# Side-chain replacements in a minibinder against a Hadesarchaea protein

The target was a dinitrogenase iron-molybdenum cofactor biosynthesis domain-containing protein from a Hadesarchaea archaeon. Its site combined a small hydrophobic patch with many positively charged arginines and lysines.

Target sequence: MRRERRRYIVVRFEHGGIVKRVGERSGCEVSVVRELQPDGLVLGCRHTDLPKVREALKELGVEVLGVSGTIRKAVRKFWSGNAGK

Starting 67-residue minibinder: SEEEYGPDADVLSAVEIDGIYYGRYLITVIVRGVTYTRIINAAGKSKDDAEDRAFIELDAFEDEVLQ

Predicted complex (target, then binder):
């Protein structure tokens, strides 16, 4: 049984509506999987879509802090130092 | 408690020479509680480009382990 592989992208951007813009630009399904205080998001996409989604974020001027295969590592590696700010 | 670990690519070291970003990455997959790791090199025109290539290597590694 094959499970869908996902990648999680930590961005400094406070409004989850950005995923509509990213989806339109990349042609990929993108979701907000976590909101991070004060001004971050964790976005989720299929593993094969990562390069297209990253390019769309770059074109939209959205700062990418990092990418991980799990939500926990994404938050720990790229947001834990900003918790509570 | 924390979520389980899953597949990932973690940078171990990197250097940029003449506009090319060279990274060494630890790629990790977990299948039925068994952890498999490999060290790979990926390069690109930027940190992001090299990382994208490292995640492509992770995908191939996941496929290899699942065979």
């Amino acid at each position: 049984m094959r499970r869908e592989r996902r990648r999680y992208i930590v961005v400094r951007f406070e409004h989850g509506g950005i995923v509509k813009r990213v989806g339109e630009r990349s042609g990929c399904e993108v979701s907000v999987v976590r909101e991070l205080q004060p001004d971050g998001l964790v976005l989720g996409c299929r593993h094969t879509d990562l390069p297209k989604v990253r390019e769309a974020l770059k074109e939209l001027g959205v700062e990418v802090l990092g990418v991980s295969g799990t939500i926990r590592k994404a938050v720990r590696k790229f947001w834990s130092g900003n918790a509570g700010k | 408690s924390e979520e389980e670990y899953g597949p990932d690519a973690d940078v171990l070291s990197a250097v940029e020479i003449d506009g090319i970003y060279y990274g060494r990455y630890l790629i990790t997959v977990i299948v039925r509680g068994v952890t498999y790791t490999r060290i790979i090199n990926a390069a690109g025109k930027s940190k992001d480009d090299a990382e994208d290539r490292a995640f492509i290597e992770l995908d191939a590694f996941e496929d290899e382990v699942l065979q």

All structures, and all judgments of whether a replacement strengthened, weakened or maintained binding, were computed rather than measured. Each variant was made from and compared with the parent, the best design up to that point.

## 1. Binder positions 3, 48 and 55

This variant changed glutamate 3 to threonine, aspartate 48 to alanine and phenylalanine 55 to leucine. Loop residue Glu3 had formed a salt bridge with target Arg34. On the helix, Asp48 had paired with target Arg54, and Phe55 had rested against target Arg7, Leu50, Val67 and Ser68.

The combination was predicted to destabilize the complex greatly. No reliable binding pose emerged. Lost charge pairs or reduced hydrophobic coverage could have been responsible.

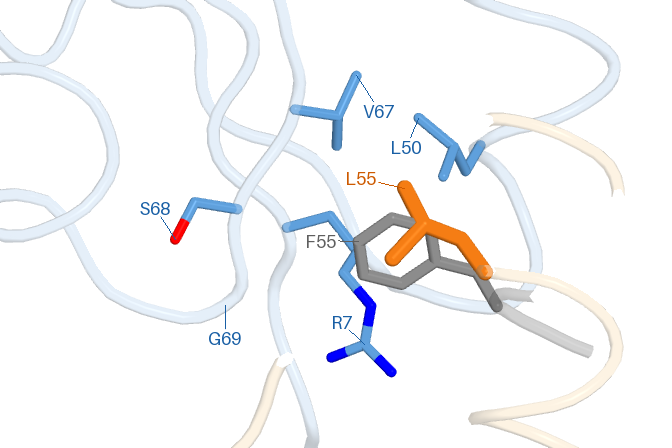
Phenylalanine 55 (old side chain, gray) to leucine (new, orange), beside target Arg7, Leu50, Val67 and Ser68 (blue). Here and below, any dashes link polar atoms that lie close in one sampled model; the text goes by what most predictions agree on, which may be fewer bonds.

## 2. Binder position 10

Changing aspartate 10 to phenylalanine altered a strand residue that bridged target Lys73 and Lys77. A much weaker binder was expected, and its placement was uncertain. An aromatic ring probably could not substitute for a carboxylate beside these lysines.

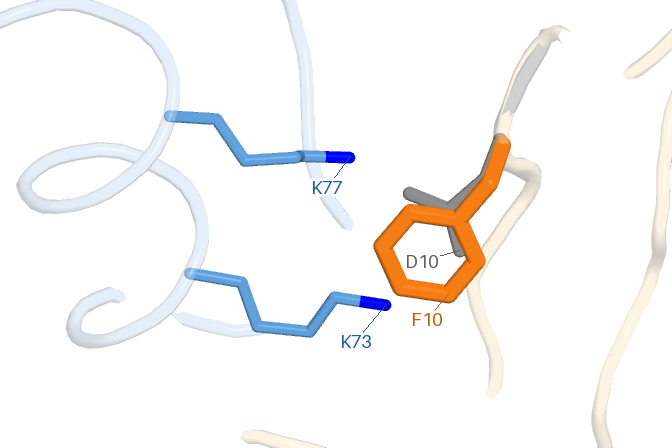
Aspartate 10 to phenylalanine, overlaid on the parent's pose, with target Lys73 and Lys77.

## 3. Binder positions 2, 52 and 55

The replacements were glutamate 2 to valine, aspartate 52 to asparagine and phenylalanine 55 to tryptophan. Loop residue Glu2 had grazed target Arg72, helical Asp52 had contacted target Pro51 and paired with Arg54, and Phe55 had covered the hydrophobic patch.

Predicted stability was essentially unchanged, and the parent was retained. Asn52 hydrogen-bonded to target Arg54, while Trp55 kept the partners of Phe55, suggesting that the patch accepted a larger ring.

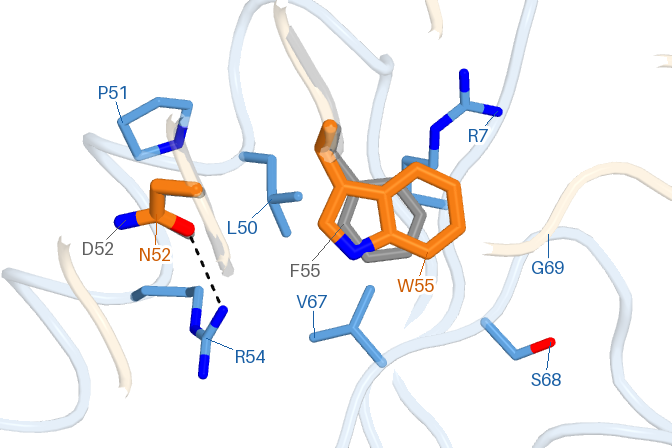
Phenylalanine 55 to tryptophan and aspartate 52 to asparagine, with target Arg7, Leu50, Pro51, Arg54 and Val67.

## 4. Binder positions 2 and 59

Glutamate 2 to glutamine, at the interface edge, accompanied aspartate 59 to asparagine. Helical Asp59 had paired with target Arg7 and hydrogen-bonded to target His47 and Arg5.

The variant was expected to bind about as well as the parent, which was kept. Asn59 hydrogen-bonded to target Arg7 and the His47 backbone, perhaps compensating for the lost charge.

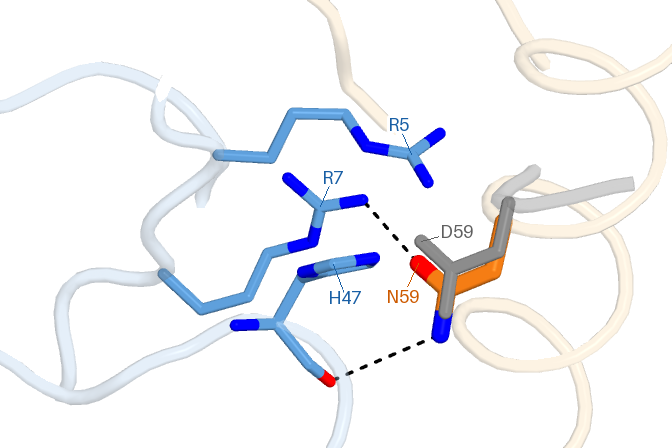
Aspartate 59 to asparagine, with target Arg5, Arg7 and His47.

## 5. Binder positions 51 and 59

Glutamate 51 to tyrosine and aspartate 59 to threonine replaced helical partners of target Arg54 and Arg7, respectively. Severe destabilization was predicted, with no dependable pose. Removing acids from both arginines was a plausible cause, although the effects could not be separated.

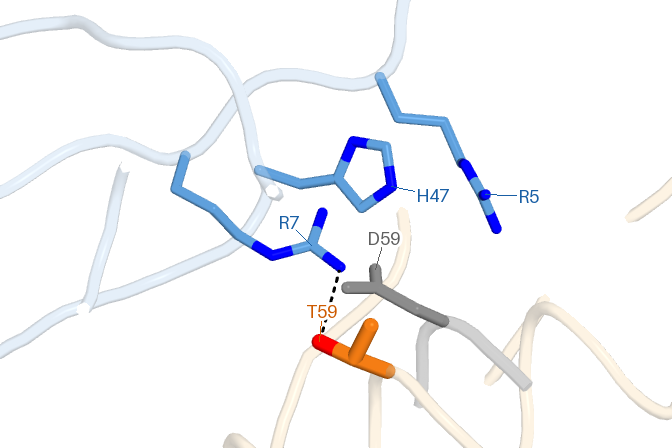
Aspartate 59 to threonine, with target Arg5, Arg7 and His47.

## 6. Binder positions 51 and 52

This variant changed glutamate 51 to isoleucine and aspartate 52 to glutamine. Both acids had paired with target Arg54. It was expected to be a weaker binder and could not be placed reliably, possibly because too little negative charge remained around that arginine.

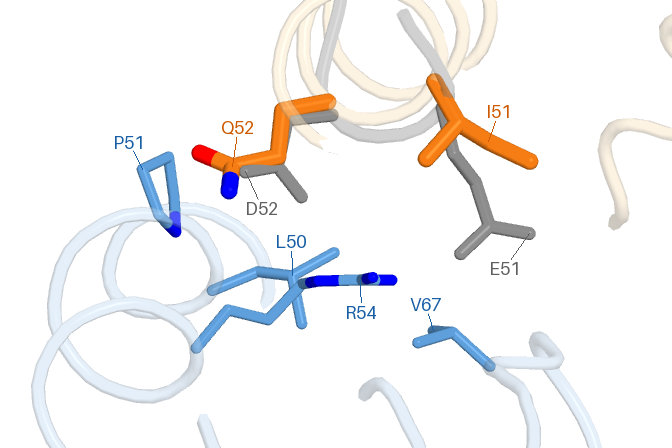
Aspartate 52 to glutamine and glutamate 51 to isoleucine, with target Leu50, Pro51 and Arg54.

## 7. Binder positions 5 and 9

Tyrosine 5 to glutamate was combined with alanine 9 to phenylalanine. Loop residue Tyr5 had leaned against target Lys73, and strand residue Ala9 had brushed target Lys77.

The pair was predicted to destabilize the complex. The pose was unresolved, but a bulky ring may have fitted poorly at position 9.

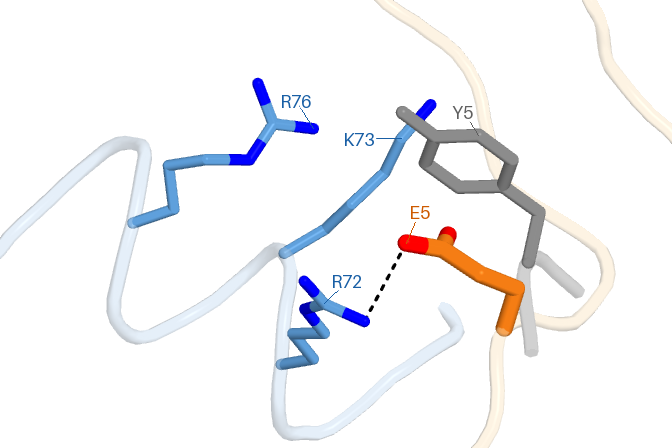
Tyrosine 5 to glutamate, with target Arg72, Lys73 and Arg76.

## 8. Binder positions 51 and 52

Glutamate 51 to threonine and aspartate 52 to asparagine again altered partners of target Arg54. Weaker binding was expected, and no clear pose emerged. Because Asn52 had been tolerated in variant 3, losing Glu51 was the likelier cause.

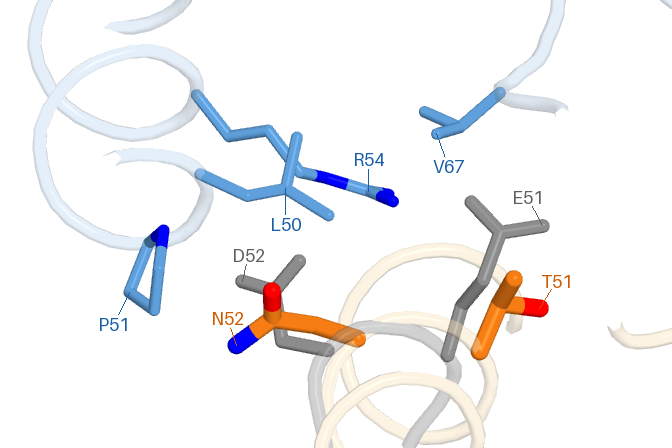
Aspartate 52 to asparagine and glutamate 51 to threonine, with target Leu50, Pro51 and Arg54.

## 9. Binder position 11

Valine 11 to glutamine altered a strand position without persistent target contact. The replacement was predicted to stabilize the complex and was carried forward.

Gln11 also lacked a steady partner. The binder's Ala9 backbone gained a hydrogen bond to target Lys77, while Glu3 lost its salt bridge to target Arg34. Any benefit was presumably indirect.

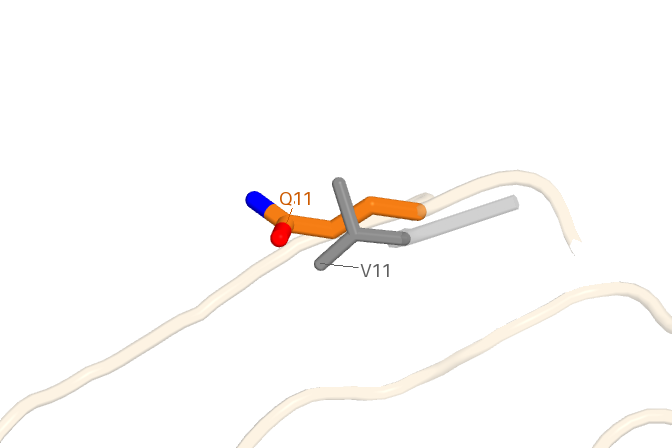
Valine 11 to glutamine, with no target residue near enough to draw.

## 10. Binder positions 18, 52 and 65

The replacements were aspartate 18 to asparagine, aspartate 52 to asparagine and valine 65 to isoleucine. Asp52 had paired with target Arg54, whereas loop residue Asp18 and helical Val65 had no lasting target contacts.

Expected to be a stronger binder, this variant became the parent. Asn52 touched target Pro51 and hydrogen-bonded to Arg54, while positions 18 and 65 remained unengaged. Binder Asp59 gained a salt bridge to target Arg5. No single replacement could be credited.

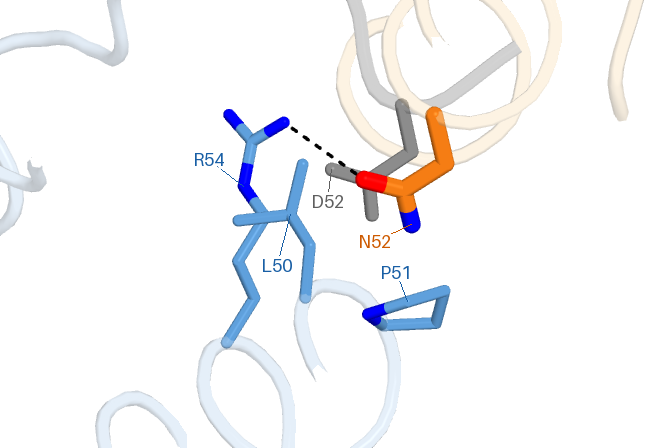
Aspartate 52 to asparagine, with target Leu50, Pro51 and Arg54.

## 11. Binder positions 5 and 9

Tyrosine 5 to asparagine and alanine 9 to valine changed residues that now only skimmed target Thr70 and Lys77, respectively. Together they were predicted to stabilize the complex, and both were kept.

Asn5 remained peripheral, and the Val9 backbone hydrogen-bonded to target Lys77. Valine's preference for strands may have steadied this segment.

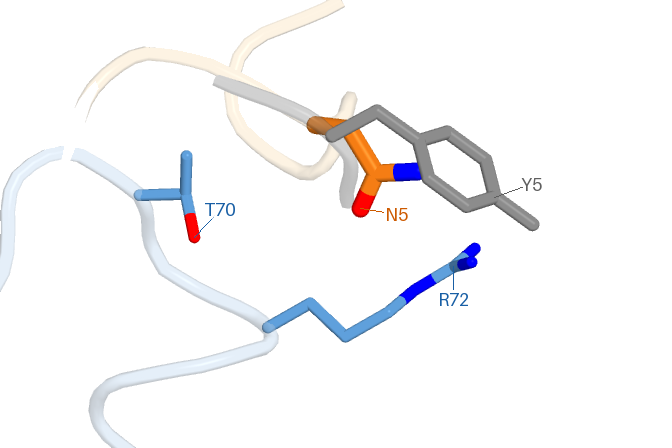
Tyrosine 5 to asparagine, with target Thr70 and Arg72.

## 12. Binder positions 9, 10 and 62

This variant changed valine 9 to alanine, aspartate 10 to asparagine and glutamate 62 to aspartate. Val9 and Asp10 had engaged target Lys77, and helical Glu62 had paired with target Arg5.

A far weaker binder was expected. Ala9 lost the backbone bond, and Asn10 offered target Lys77 a hydrogen bond in place of a salt bridge. Although Asp62 paired with target Arg3 and Arg5, the losses around Lys77 may have dominated.

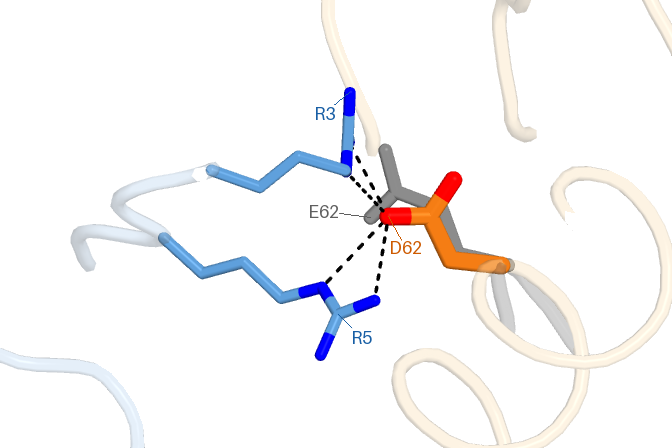
Glutamate 62 to aspartate, with target Arg3 and Arg5.

## 13. Binder position 63

Aspartate 63 to glutamate lengthened a helical side chain paired with target Arg5. The change was predicted to destabilize the complex.

Glu63 bridged target Arg2 and Arg5, but binder Asp59 lost hydrogen bonds to target Arg5 and His47. The extra reach apparently disturbed neighboring contacts.

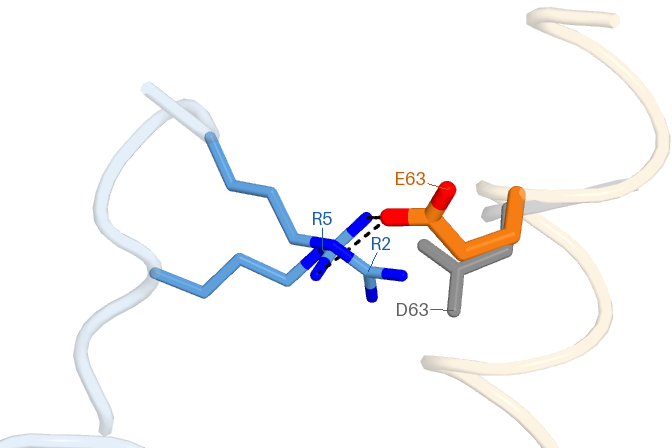
Aspartate 63 to glutamate, with target Arg2 and Arg5.

## 14. Binder positions 7 and 30

Proline 7 to tyrosine and isoleucine 30 to threonine affected separate strands. Pro7 had lightly contacted target Arg7, Gly69 and Thr70, while Ile30 had no steady target partner. The variant was expected to be a stronger binder and became the parent.

Tyr7 lay against target Arg3, hydrogen-bonded to Arg5 and formed a backbone-to-backbone hydrogen bond with Gly69. These contacts plausibly helped, although an indirect contribution from the unengaged Thr30 remained possible.

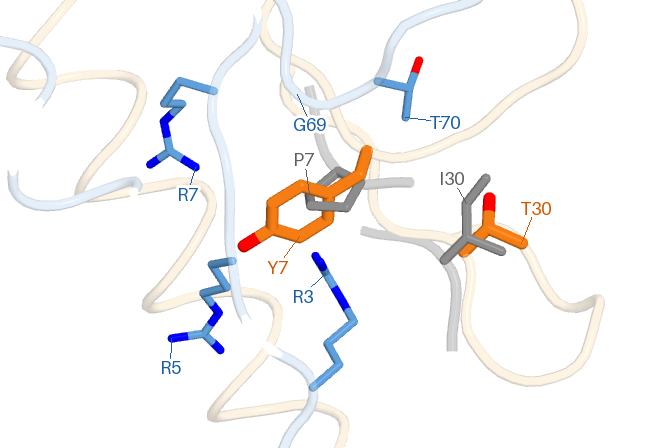
Proline 7 to tyrosine and isoleucine 30 to threonine, with target Arg3, Arg5 and Gly69.

## 15. Binder positions 3 and 10

Glutamate 3 to arginine accompanied aspartate 10 to serine. In this parent, Glu3 had grazed target Arg76, and Asp10 had bridged target Lys73 and Lys77.

Destabilization was predicted. The new arginine hydrogen-bonded to the target's Glu4 backbone but lay near target Arg3 and Arg5, while Ser10 scarcely reached target Lys77. Charge repulsion and lost salt bridges could both have contributed.

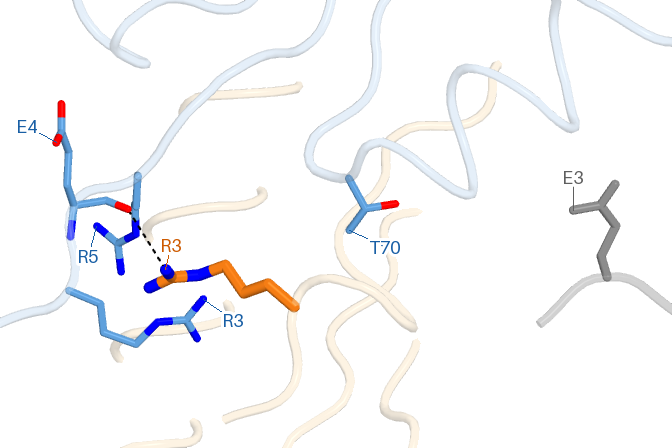
Glutamate 3 to arginine, with the parent overlaid on the new pose beside target Arg3, Glu4 and Arg5.

## 16. Binder positions 7, 10 and 62

The replacements were tyrosine 7 to tryptophan, aspartate 10 to glutamine and glutamate 62 to tryptophan. Tyr7 and Glu62 had both engaged target Arg3 and Arg5, and Asp10 had paired with target Lys73 and Lys77.

The set was predicted to destabilize the complex sharply, and no trustworthy pose was found. Losing both acids and the tyrosine hydroxyl probably deprived these basic residues of polar partners.

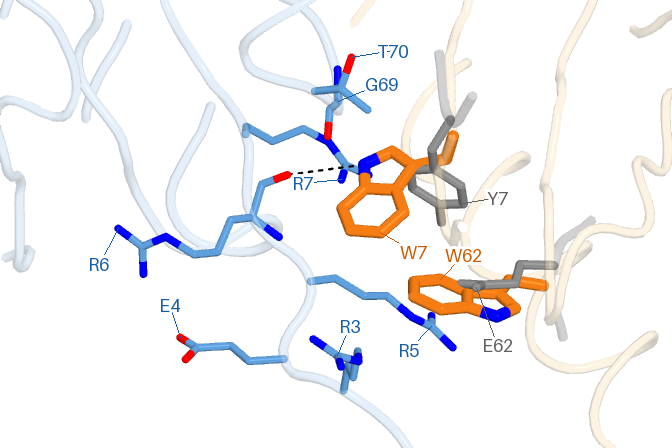
Tyrosine 7 to tryptophan and glutamate 62 to tryptophan, with target Arg3, Arg5 and Gly69.

## The resulting design and the target's preferences

Variant 14 was the best overall and was expected to be a much stronger binder than the starting design. It accumulated the replacements of variants 9, 10, 11 and 14.

Final sequence: SEEENGYDVDQLSAVEINGIYYGRYLITVTVRGVTYTRIINAAGKSKDDAENRAFIELDAFEDEILQ

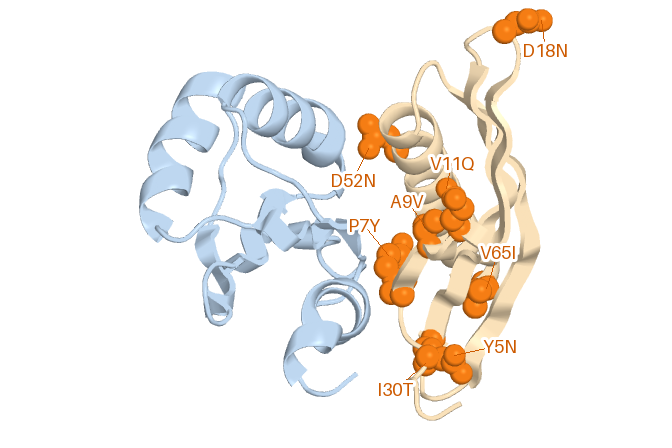
The final complex, with the target pale blue, the binder pale orange and side chains differing from the start as orange spheres.

The predictions favored an acidic binder face around an aromatic anchor, with Phe55 covering target Leu50 and Val67. Binder Asp8 and Asp10 met target Lys73 and Lys77, and binder Asp48 and Glu51 met target Arg54. Binder Asp59, Glu62 and Asp63 engaged the target's N-terminal arginines.

In combination with other replacements, asparagine was tolerated at binder positions 52 and 59, as was tryptophan at 55. Binder Tyr7 and Val9, whose backbones hydrogen-bonded to the target, appeared in favored variants, and Gln11 was favored without steady contact.

The predictions disfavored every variant lacking binder Asp10 or Glu51, although only position 10 was tested alone. They also argued against lengthening the acid at 63 and, less directly, against leucine at 55, a bulky ring at 9 and positive charge near the target's N-terminal arginines.